# Editing a minibinder against an archaeal VapC toxin

A tyrosine sat at the heart of this site, presenting its ring from a helix among hydrophobic and charged neighbours. The target was a type II toxin-antitoxin system VapC family toxin from a Candidatus Woesearchaeota archaeon, and the binder was a 92-residue minibinder. All structures and effects described here came from a structural model and, though plausible, remain untested predictions.

Target sequence: MIGLDTSAIIDIFRGDEKIRQFLENNKEPLAATIMSYLELFFGLDPQNPKHKEEGSYYGELFKSAYNLGLTKDACEEASKIFWSLKREGKSIEQFDCVIAAILITNGINKILTRNSKHFDKISGLEVLSY

Starting binder: SGAILRFADVEILEETDEKVRMLVDGEIMELEFIPEDASPDIFNVVNGYKIQAYRNKDGLIILNIEPRTRIIIKKYKDKNGKIKAFGLAVIQ

Predicted complex (target, then binder):
């Protein structure tokens, strides 16, 4: 099973040819996280009609889909990831820690992302790029 | 929670206001569109599957395939202006 980060979901919406080719060649099941849904909607102004199609797509994708939720175990794992990287002097965004933690605590060890450098320092994840 | 997403290989072969013919993972499906708010008792039967096919208010094609599969289909144009489709199946 391959987890999607927020960037991968955006590229799917846009019909990006590289992610399309990757998914055609890699039929493994995909997982999404509730943290990506939050990030997607922070990028959309609810009063801007030009964002309407994009928001509708994400809403439909997550409407009947159970995405991986933020559990107490995921919260604790996210903190461990964040502080481990901080001790090594490495910079990572808190949302990326949360996405990684949700995947890891659900037994998912692969992430598909446009931004491999956001995740390549996290132990327990194989980073797939396209 | 725990939804499984899968790439669905979708090719739209023919589309009118009322119906669509498409390949979905190698299977030909001929589907009549219903309103988004149609009764659950209104559906197509294709290869033994019960399928509701509709366009949402923003033009996405949605397939609800019993018992637990929903396919979200977005159309886009490639560099040559050809209409292509991208399908994601949500499996519960």
């Amino acid at each position: 099973m391959i987890g999607l980060d927020t960037s991968a979901i955006i590229d799917i919406f846009r019909g990006d040819e590289k992610i399309r080719q990757f998914l055609e060649n890699n039929k493994e099941p995909l997982a999404a996280t509730i943290m990506s849904y939050l990030e997607l909607f922070f990028g959309l102004d609810p009063q801007n009609p030009k964002h309407k199609e994009e928001g509708s797509y994400y809403g439909e994708l997550f409407k009947s889909a159970y995405n991986l939720g933020l559990t107490k175990d995921a919260c604790e794992e996210a903190s461990k990831i964040f502080w481990s990287l901080k001790r090594e002097g490495k910079s990572i965004e808190q949302f990326d820690c949360v996405i990684a933690a949700i995947l890891i605590t659900n037994g998912i060890n692969k992430i598909l992302t446009r931004n491999s450098k956001h995740f390549d320092k996290i132990s327990g994840l194989e980073v797939l790029s396209y | 929670s725990g939804a499984i997403l899968r790439f669905a290989d979708v090719e739209i072969l023919e589309e009118t206001d009322e119906k669509v013919r498409m390949l979905v993972d190698g299977e030909i499906m001929e589907l009549e569109f219903i309103p988004e708010d149609a009764s659950p008792d209104i559906f197509n039967v294709v290869n033994g599957y019960k399928i509701q096919a509709y366009r949402n208010k923003d033009g996405l094609i949605i397939l609800n395939i019993e018992p637990r599969t929903r396919i979200i289909i977005k159309k886009y144009k490639d560099k040559n202006g050809k209409i292509k489709a991208f399908g994601l199946a949500v499996i519960q």

That tyrosine, the target's Tyr57, lay against the binder's Leu60, Ile72 and Lys74. The binder's first strand ran beside the target's Leu30 loop, and its last strand covered the target's Ile12, Leu61 and Ser64. Each step edited the parent, meaning the best design up to that point, and was compared with it.

## Step 1: D58N

D58N was predicted to be deleterious. In the parent, the binder's loop residue Asp58 rested on the target's Ser56 and hydrogen-bonded to it. Asparagine has a similar shape but no charge, so the charge may have mattered. The variant could not be placed on the target with confidence, leaving its contacts unknown, and it was dropped.

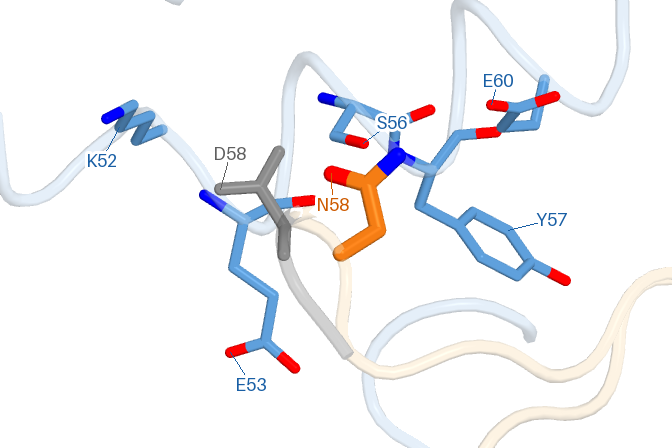
D58N laid onto the parent's pose near target Lys52, Ser56 and Glu60, with the old side chain gray, the new one orange and target residues blue. Only one of the repeated predictions is pictured each time, with dashes for its possible hydrogen bonds; some don't hold up in repeat predictions, and the text doesn't count them.

## Step 2: F7Y+V90P

The model predicted F7Y+V90P to be deleterious. On the binder's first strand, Tyr7 kept the phenylalanine's contacts with target Leu23 and Glu24 and added Arg20. On the last strand, Val90 had covered target Ser64 and Ala65, whereas Pro90 only grazed Ser64. The salt bridge from binder Lys74 to target Glu53 also disappeared. Proline fits strands poorly and was a plausible cause, though neither edit was tested alone. The parent stayed.

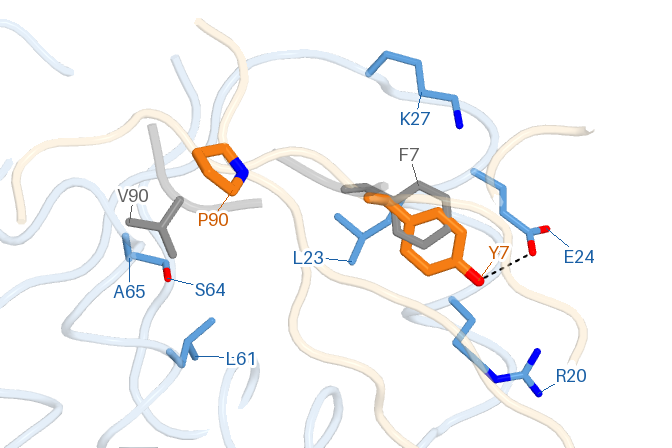
F7Y+V90P with target Arg20, Leu23, Glu24, Ser64 and Ala65.

## Step 3: I72M+L88F

I72M+L88F was predicted to be strongly deleterious and was discarded. Both positions lay on binder strands, with Ile72 against target Tyr57, Glu60 and Leu61, and Leu88 against target Ile12 and Leu61. A longer chain and a bulky ring may have crowded this shared patch, but no reliable binding arrangement emerged to show it.

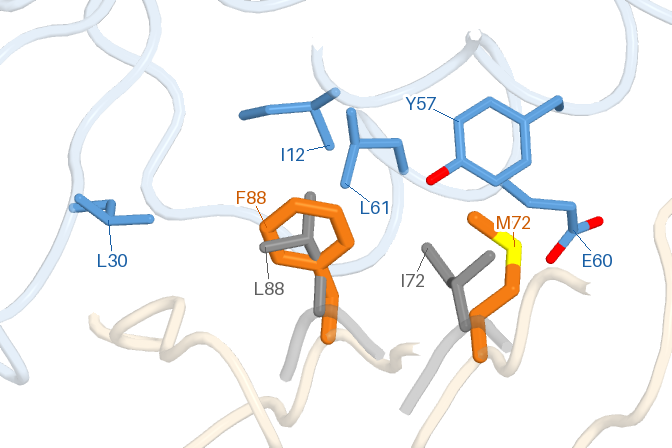
I72M+L88F with target Ile12, Tyr57, Glu60 and Leu61.

## Step 4: K57E+V90I

A large beneficial effect was predicted for K57E+V90I. Binder position 57, in a loop, made no lasting target contact as either lysine or glutamate. Position 90 traded valine's contacts with target Ser64 and Ala65 for isoleucine's with Leu61 and Ser64.

The binder also shifted. Its backbone hydrogen bond to target Leu30 passed from Leu5 to Ala3, and its Phe7 left target Glu24 and reached Ile12 and Gly15. Isoleucine's extra carbon may have favored this seating, but the charge reversal could also have contributed. Both edits were carried forward in the new parent.

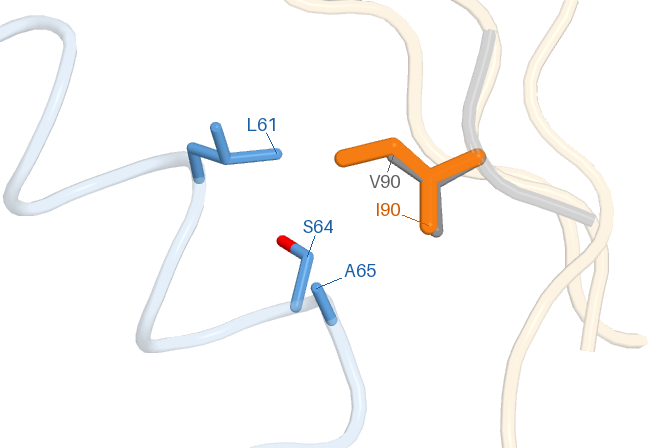
V90I with target Leu61, Ser64 and Ala65, the old binder laid onto the new pose.

## Step 5: G2W+Y54K

G2W+Y54K came out as neutral in the prediction. Near the binder's N-terminus, Trp2 lay against target Met1, Pro29 and Tyr66, which glycine had only brushed. Binder strand position 54 had no persistent target contact before or after. Elsewhere, binder Glu36 lost its salt bridge to target Lys63, and binder Asn56 its hydrogen bond to target Glu60. These losses may have offset the added packing, and the parent was kept.

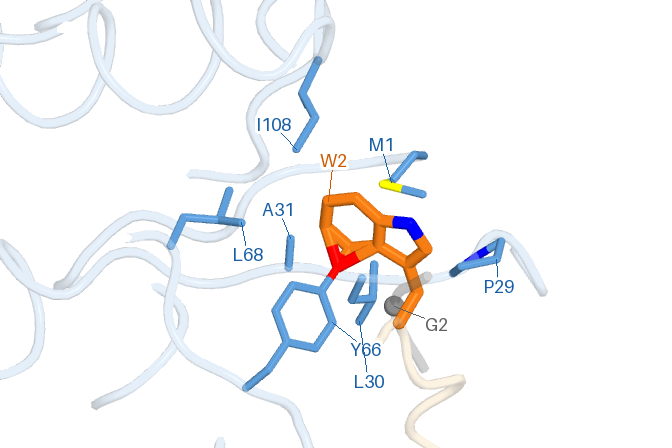
G2W with target Met1, Pro29 and Tyr66.

## Step 6: S1A+I4M

The predicted effect of S1A+I4M was deleterious. The binder's terminal Ser1 had lightly touched target Met1, Pro29 and Tyr66, while alanine held no contact. On the first strand, Ile4 had met target Glu28 and Pro29, but Met4 met only Pro29.

The binder slid back toward its starting arrangement, with Leu5 again bonded to target Leu30 and Phe7 withdrawn from target Ile12 and Gly15. Losing a β-branched residue, which favors strands, may have played a part. Neither edit was kept.

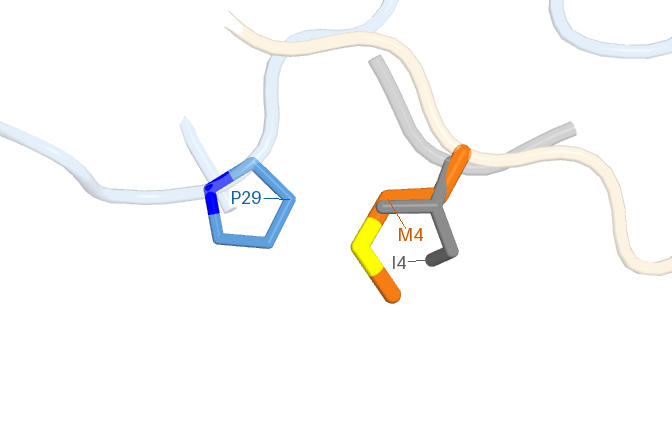
I4M with target Pro29, the old binder laid onto the new pose.

## Step 7: I90R

I90R was predicted to be strongly deleterious and was rejected. Binder Ile90 had rested on target Leu61 and Ser64, whereas arginine made only glancing contact with target Lys63. The binder slid back again, bringing its Asp9 close to the like-charged target Glu24. A long, positive side chain seemed ill suited to a partly hydrophobic spot beside a lysine.

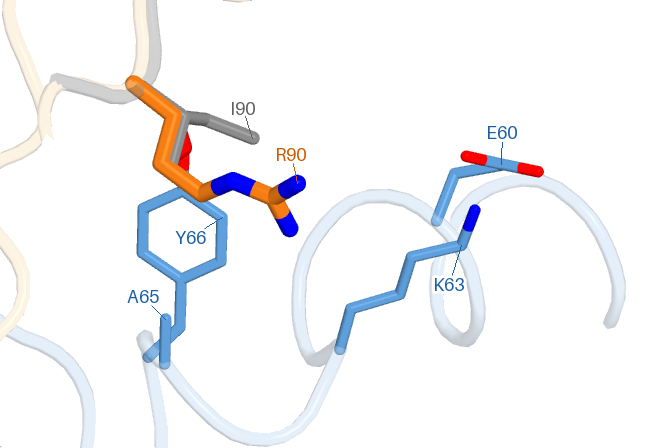
I90R with target Glu60, Lys63, Ala65 and Tyr66, the old binder laid onto the new pose.

## Step 8: E36F+L60M

For E36F+L60M, the prediction was deleterious. The binder's loop residue Glu36 had formed a salt bridge with target Lys63, despite lying near the like-charged target Glu60. Phenylalanine made no stable contact. On a binder strand, Met60 touched target Ser56 and Tyr57 just as leucine had. The lost bridge was the visible difference, although it had also vanished in neutral step 5, so it may not be the whole explanation. The parent stood.

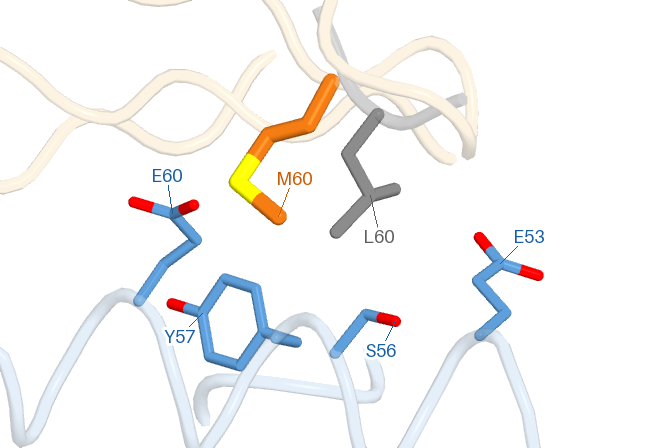
L60M with target Glu53, Ser56, Tyr57 and Glu60.

## Step 9: I72V

I72V carried a large deleterious effect in the model. Binder Ile72 had spanned target Tyr57, Glu60 and Leu61, but valine, one carbon smaller, reached only Tyr57. The binder again lost its Ala3 bond to target Leu30 and its Phe7 contacts with target Ile12 and Gly15. Filling this central space appeared to help hold the wider interface in place, and isoleucine was retained.

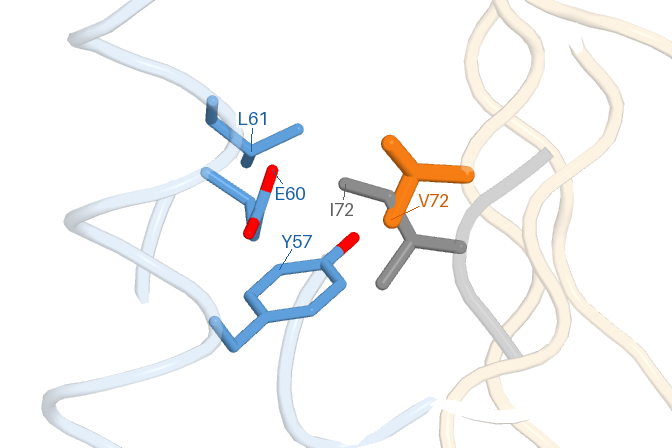
I72V with target Tyr57, Glu60 and Leu61.

## Step 10: I4V+K74N

I4V+K74N was predicted to be neutral. Binder Val4 touched target Lys27 instead of Glu28 and Pro29. At binder strand position 74, lysine had hydrogen-bonded to the backbone of target Phe13 and lain against Phe13 and Tyr57. Asparagine gave up the Phe13 packing but kept the bond and the Tyr57 contact. Preserving β-branching at one position and a hydrogen-bond donor at the other may have sufficed. The parent was unchanged.

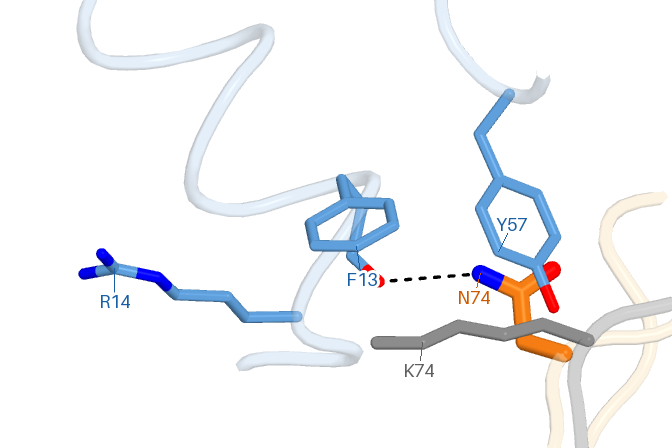
K74N with target Phe13, Arg14 and Tyr57.

## Step 11: D9Q+Q92H

D9Q+Q92H also registered as neutral in the model and was not adopted. On the binder's first strand, Gln9 gave up aspartate's salt bridge to target Arg20. At the binder's C-terminus, His92 hydrogen-bonded to the backbone of target Ser64, as glutamine had. Binder Asp58 also lost a salt bridge to target Lys52, suggesting that neither ion pair was essential.

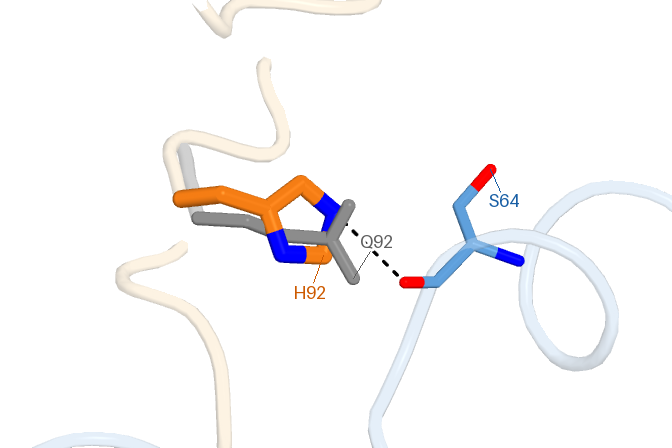
Q92H with target Ser64.

## Step 12: F7W+K74S

The pair F7W+K74S was predicted to be strongly deleterious. Binder Phe7 had nestled among target Ile12, Gly15, Ile19, Arg20 and Leu23, but tryptophan retained only Gly15 and Arg20. Binder Ser74 lost lysine's bond to the target Phe13 backbone and scarcely reached Tyr57. Binder Phe86 also came away from target Arg14 and Gly15. One side chain was probably too large and the other too short, though their effects could not be separated. Both were discarded.

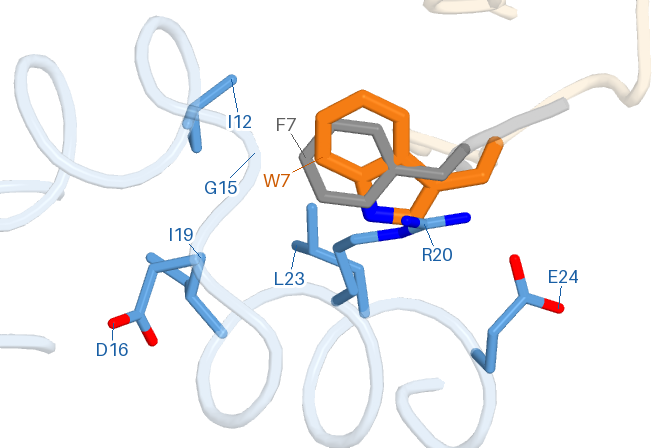
F7W with target Ile12, Gly15, Ile19, Arg20 and Leu23.

## Step 13: K74R

K74R was predicted to be beneficial. Like lysine, the binder's Arg74 hydrogen-bonded to the target Phe13 backbone and lay against Phe13 and Tyr57, so the contacts alone did not explain the gain. Arginine's flat guanidinium group may have suited the aromatic neighbours better while offering more ways to donate a hydrogen bond. This variant became the parent.

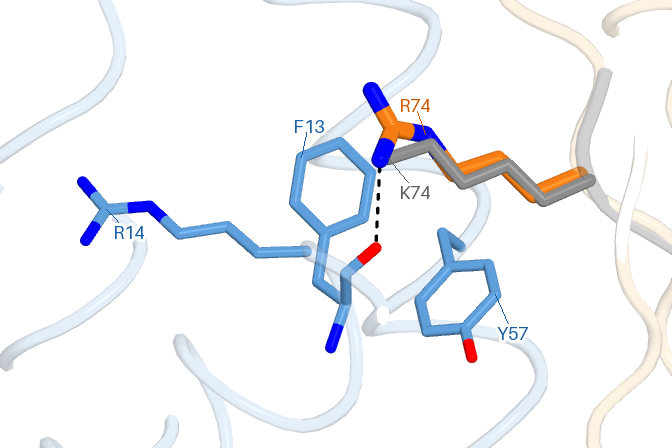
K74R with target Phe13, Arg14 and Tyr57.

## Step 14: D58E

The model found D58E neutral, and the parent was retained. Binder Glu58 still touched target Lys52 and Ser56, but lacked aspartate's salt bridge to the former and hydrogen bond to the latter. Binder Ile90 gained contact with target Leu61. Together with D58N, this hinted that negative charge mattered more than exact bonding here, although the two edits had different parents.

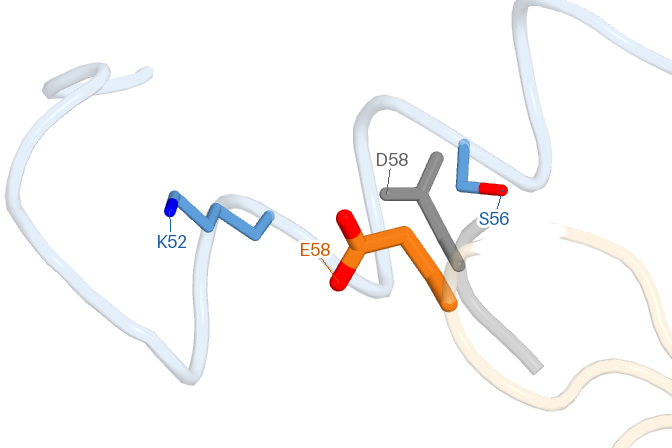
D58E with target Lys52 and Ser56.

## Step 15: L60F+R70I

L60F+R70I had a strongly deleterious predicted effect. Binder Phe60 added target Glu53 to leucine's contacts with Ser56 and Tyr57. On the neighbouring binder strand, Arg70 had formed a salt bridge with target Glu60 and a hydrogen bond with target Ser64, and isoleucine replaced neither. The binder shifted, returning the target Leu30 backbone bond to its Leu5. Leaving the target's Glu60 without this partner was a likely cost, though the larger ring may have contributed. Neither edit went forward.

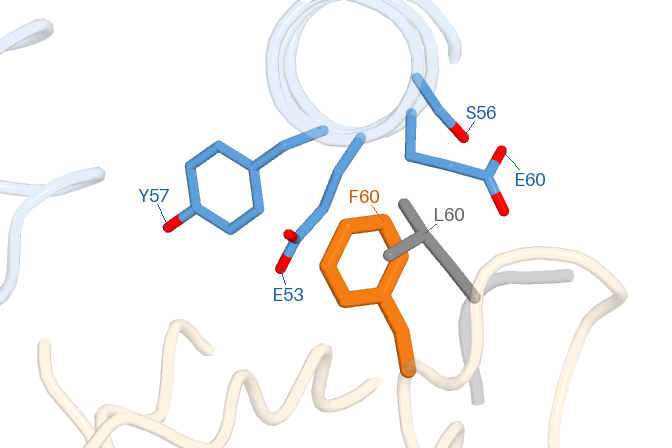
L60F with target Glu53, Ser56, Tyr57 and Glu60.

## Step 16: I72L

I72L was predicted to be neutral. Binder Leu72 reached target Tyr57, Glu60 and Leu61, as isoleucine had and valine had not. Binder Leu60 gained contact with target Glu60, while binder Ile4 lost target Glu28 and Pro29. Sufficient aliphatic bulk seemed more important at position 72 than the location of the branch. The parent kept isoleucine.

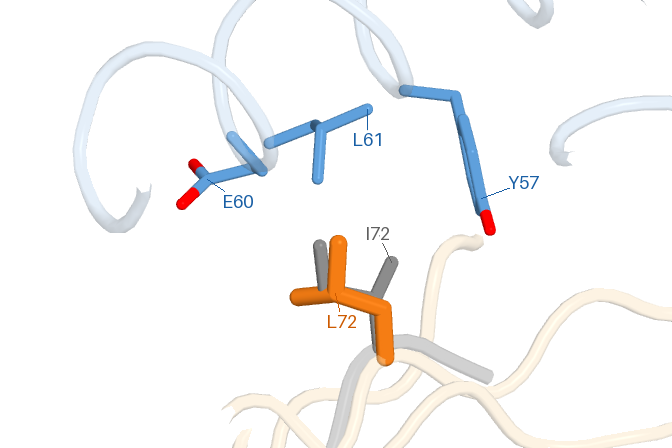
I72L with target Tyr57, Glu60 and Leu61.

## Step 17: R74W

A strongly deleterious outcome was predicted for R74W, and arginine stayed. The binder's Trp74 lay against target Phe13, Tyr57 and now Glu53, but lost the hydrogen bond to the Phe13 backbone. Binder Phe7 also lost target Ile19, and binder Phe86 lost target Arg14. Lysine, asparagine and arginine had all made that bond, while serine and tryptophan had not, suggesting that it mattered more than extra surface.

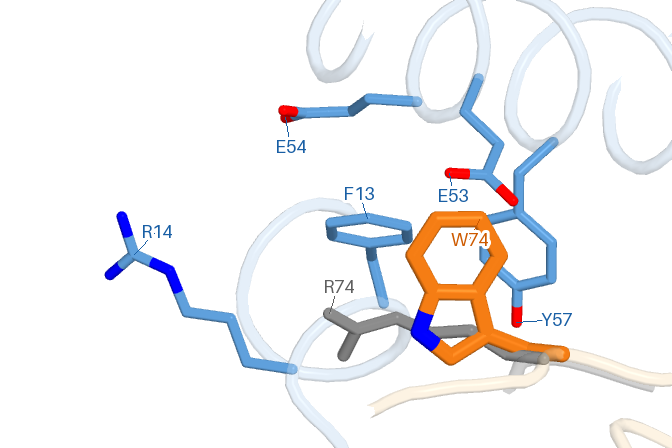
R74W with target Phe13, Glu53 and Tyr57.

## Step 18: D9K

D9K was neutral according to the model and was not kept. Lysine abolished the salt bridge from binder Asp9 to target Arg20 and made no lasting contact of its own. As step 11 had suggested, this ion pair seemed to contribute little, perhaps because it was exposed to water.

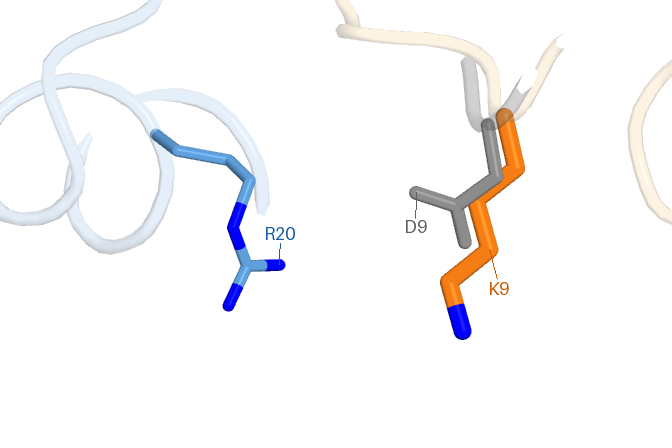
D9K with target Arg20.

## Step 19: L5F

L5F was predicted to be strongly deleterious. On the binder's first strand, Leu5 had sat against target Leu23 and Leu30. Phenylalanine instead met target Leu4, Leu30, Leu61 and Ala65, and took over the Leu30 backbone bond from binder Ala3. The binder shifted, its Ile4 left target Lys27 and Glu28, and its Asp9 approached target Glu24. The ring apparently found room only by displacing the strand, and the edit was dropped.

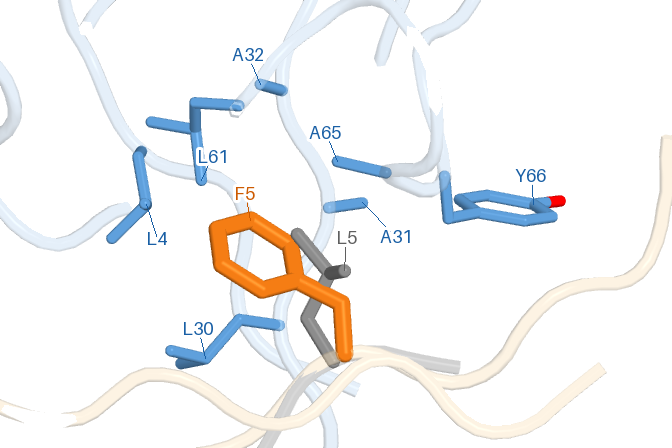
L5F with target Leu4, Leu30, Leu61 and Ala65, the old binder laid onto the new pose.

## The final design: K57E+V90I+K74R

The best design was the parent established in step 13. Together, its edits were predicted to be strongly beneficial relative to the start, and its interface was modelled with confidence.

Final binder: SGAILRFADVEILEETDEKVRMLVDGEIMELEFIPEDASPDIFNVVNGYKIQAYRNEDGLIILNIEPRTRIIIRKYKDKNGKIKAFGLAIIQ

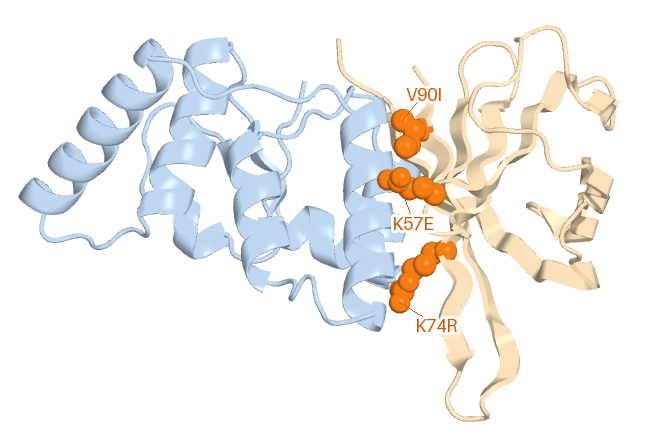
The final complex, with the target pale blue, the binder pale orange and the side chains that differ from the start as orange spheres.

## What the predictions favored

The predictions favored closely fitted hydrophobic side chains at the centre of the interface. Binder position 72 needed isoleucine or leucine to span target Tyr57, Glu60 and Leu61. The best design also placed Leu5 against target Leu23 and Leu30, Phe7 between target Ile12 and Leu23, Leu88 on target Ile12, and Ile90 by target Ser64. Its first strand paired through Ala3 with target Leu30, and every variant that moved this bond back to binder position 5 fared worse.

Among polar contacts, binder position 74 favored a donor that reached the target Phe13 backbone, with arginine the best tried. Less direct evidence supported an acidic residue at binder position 58 and Arg70 opposite target Glu60. Binder position 9 tolerated negative, neutral and positive side chains.

The clearest edits to avoid were valine at binder position 72, arginine at 90, phenylalanine at 5 and tryptophan at 74. Larger rings at binder positions 7, 60 and 88, and proline at 90, appeared only in deleterious pairs and remained suspect. Overall, the predictions favored side chains that filled the available space without displacing the binder.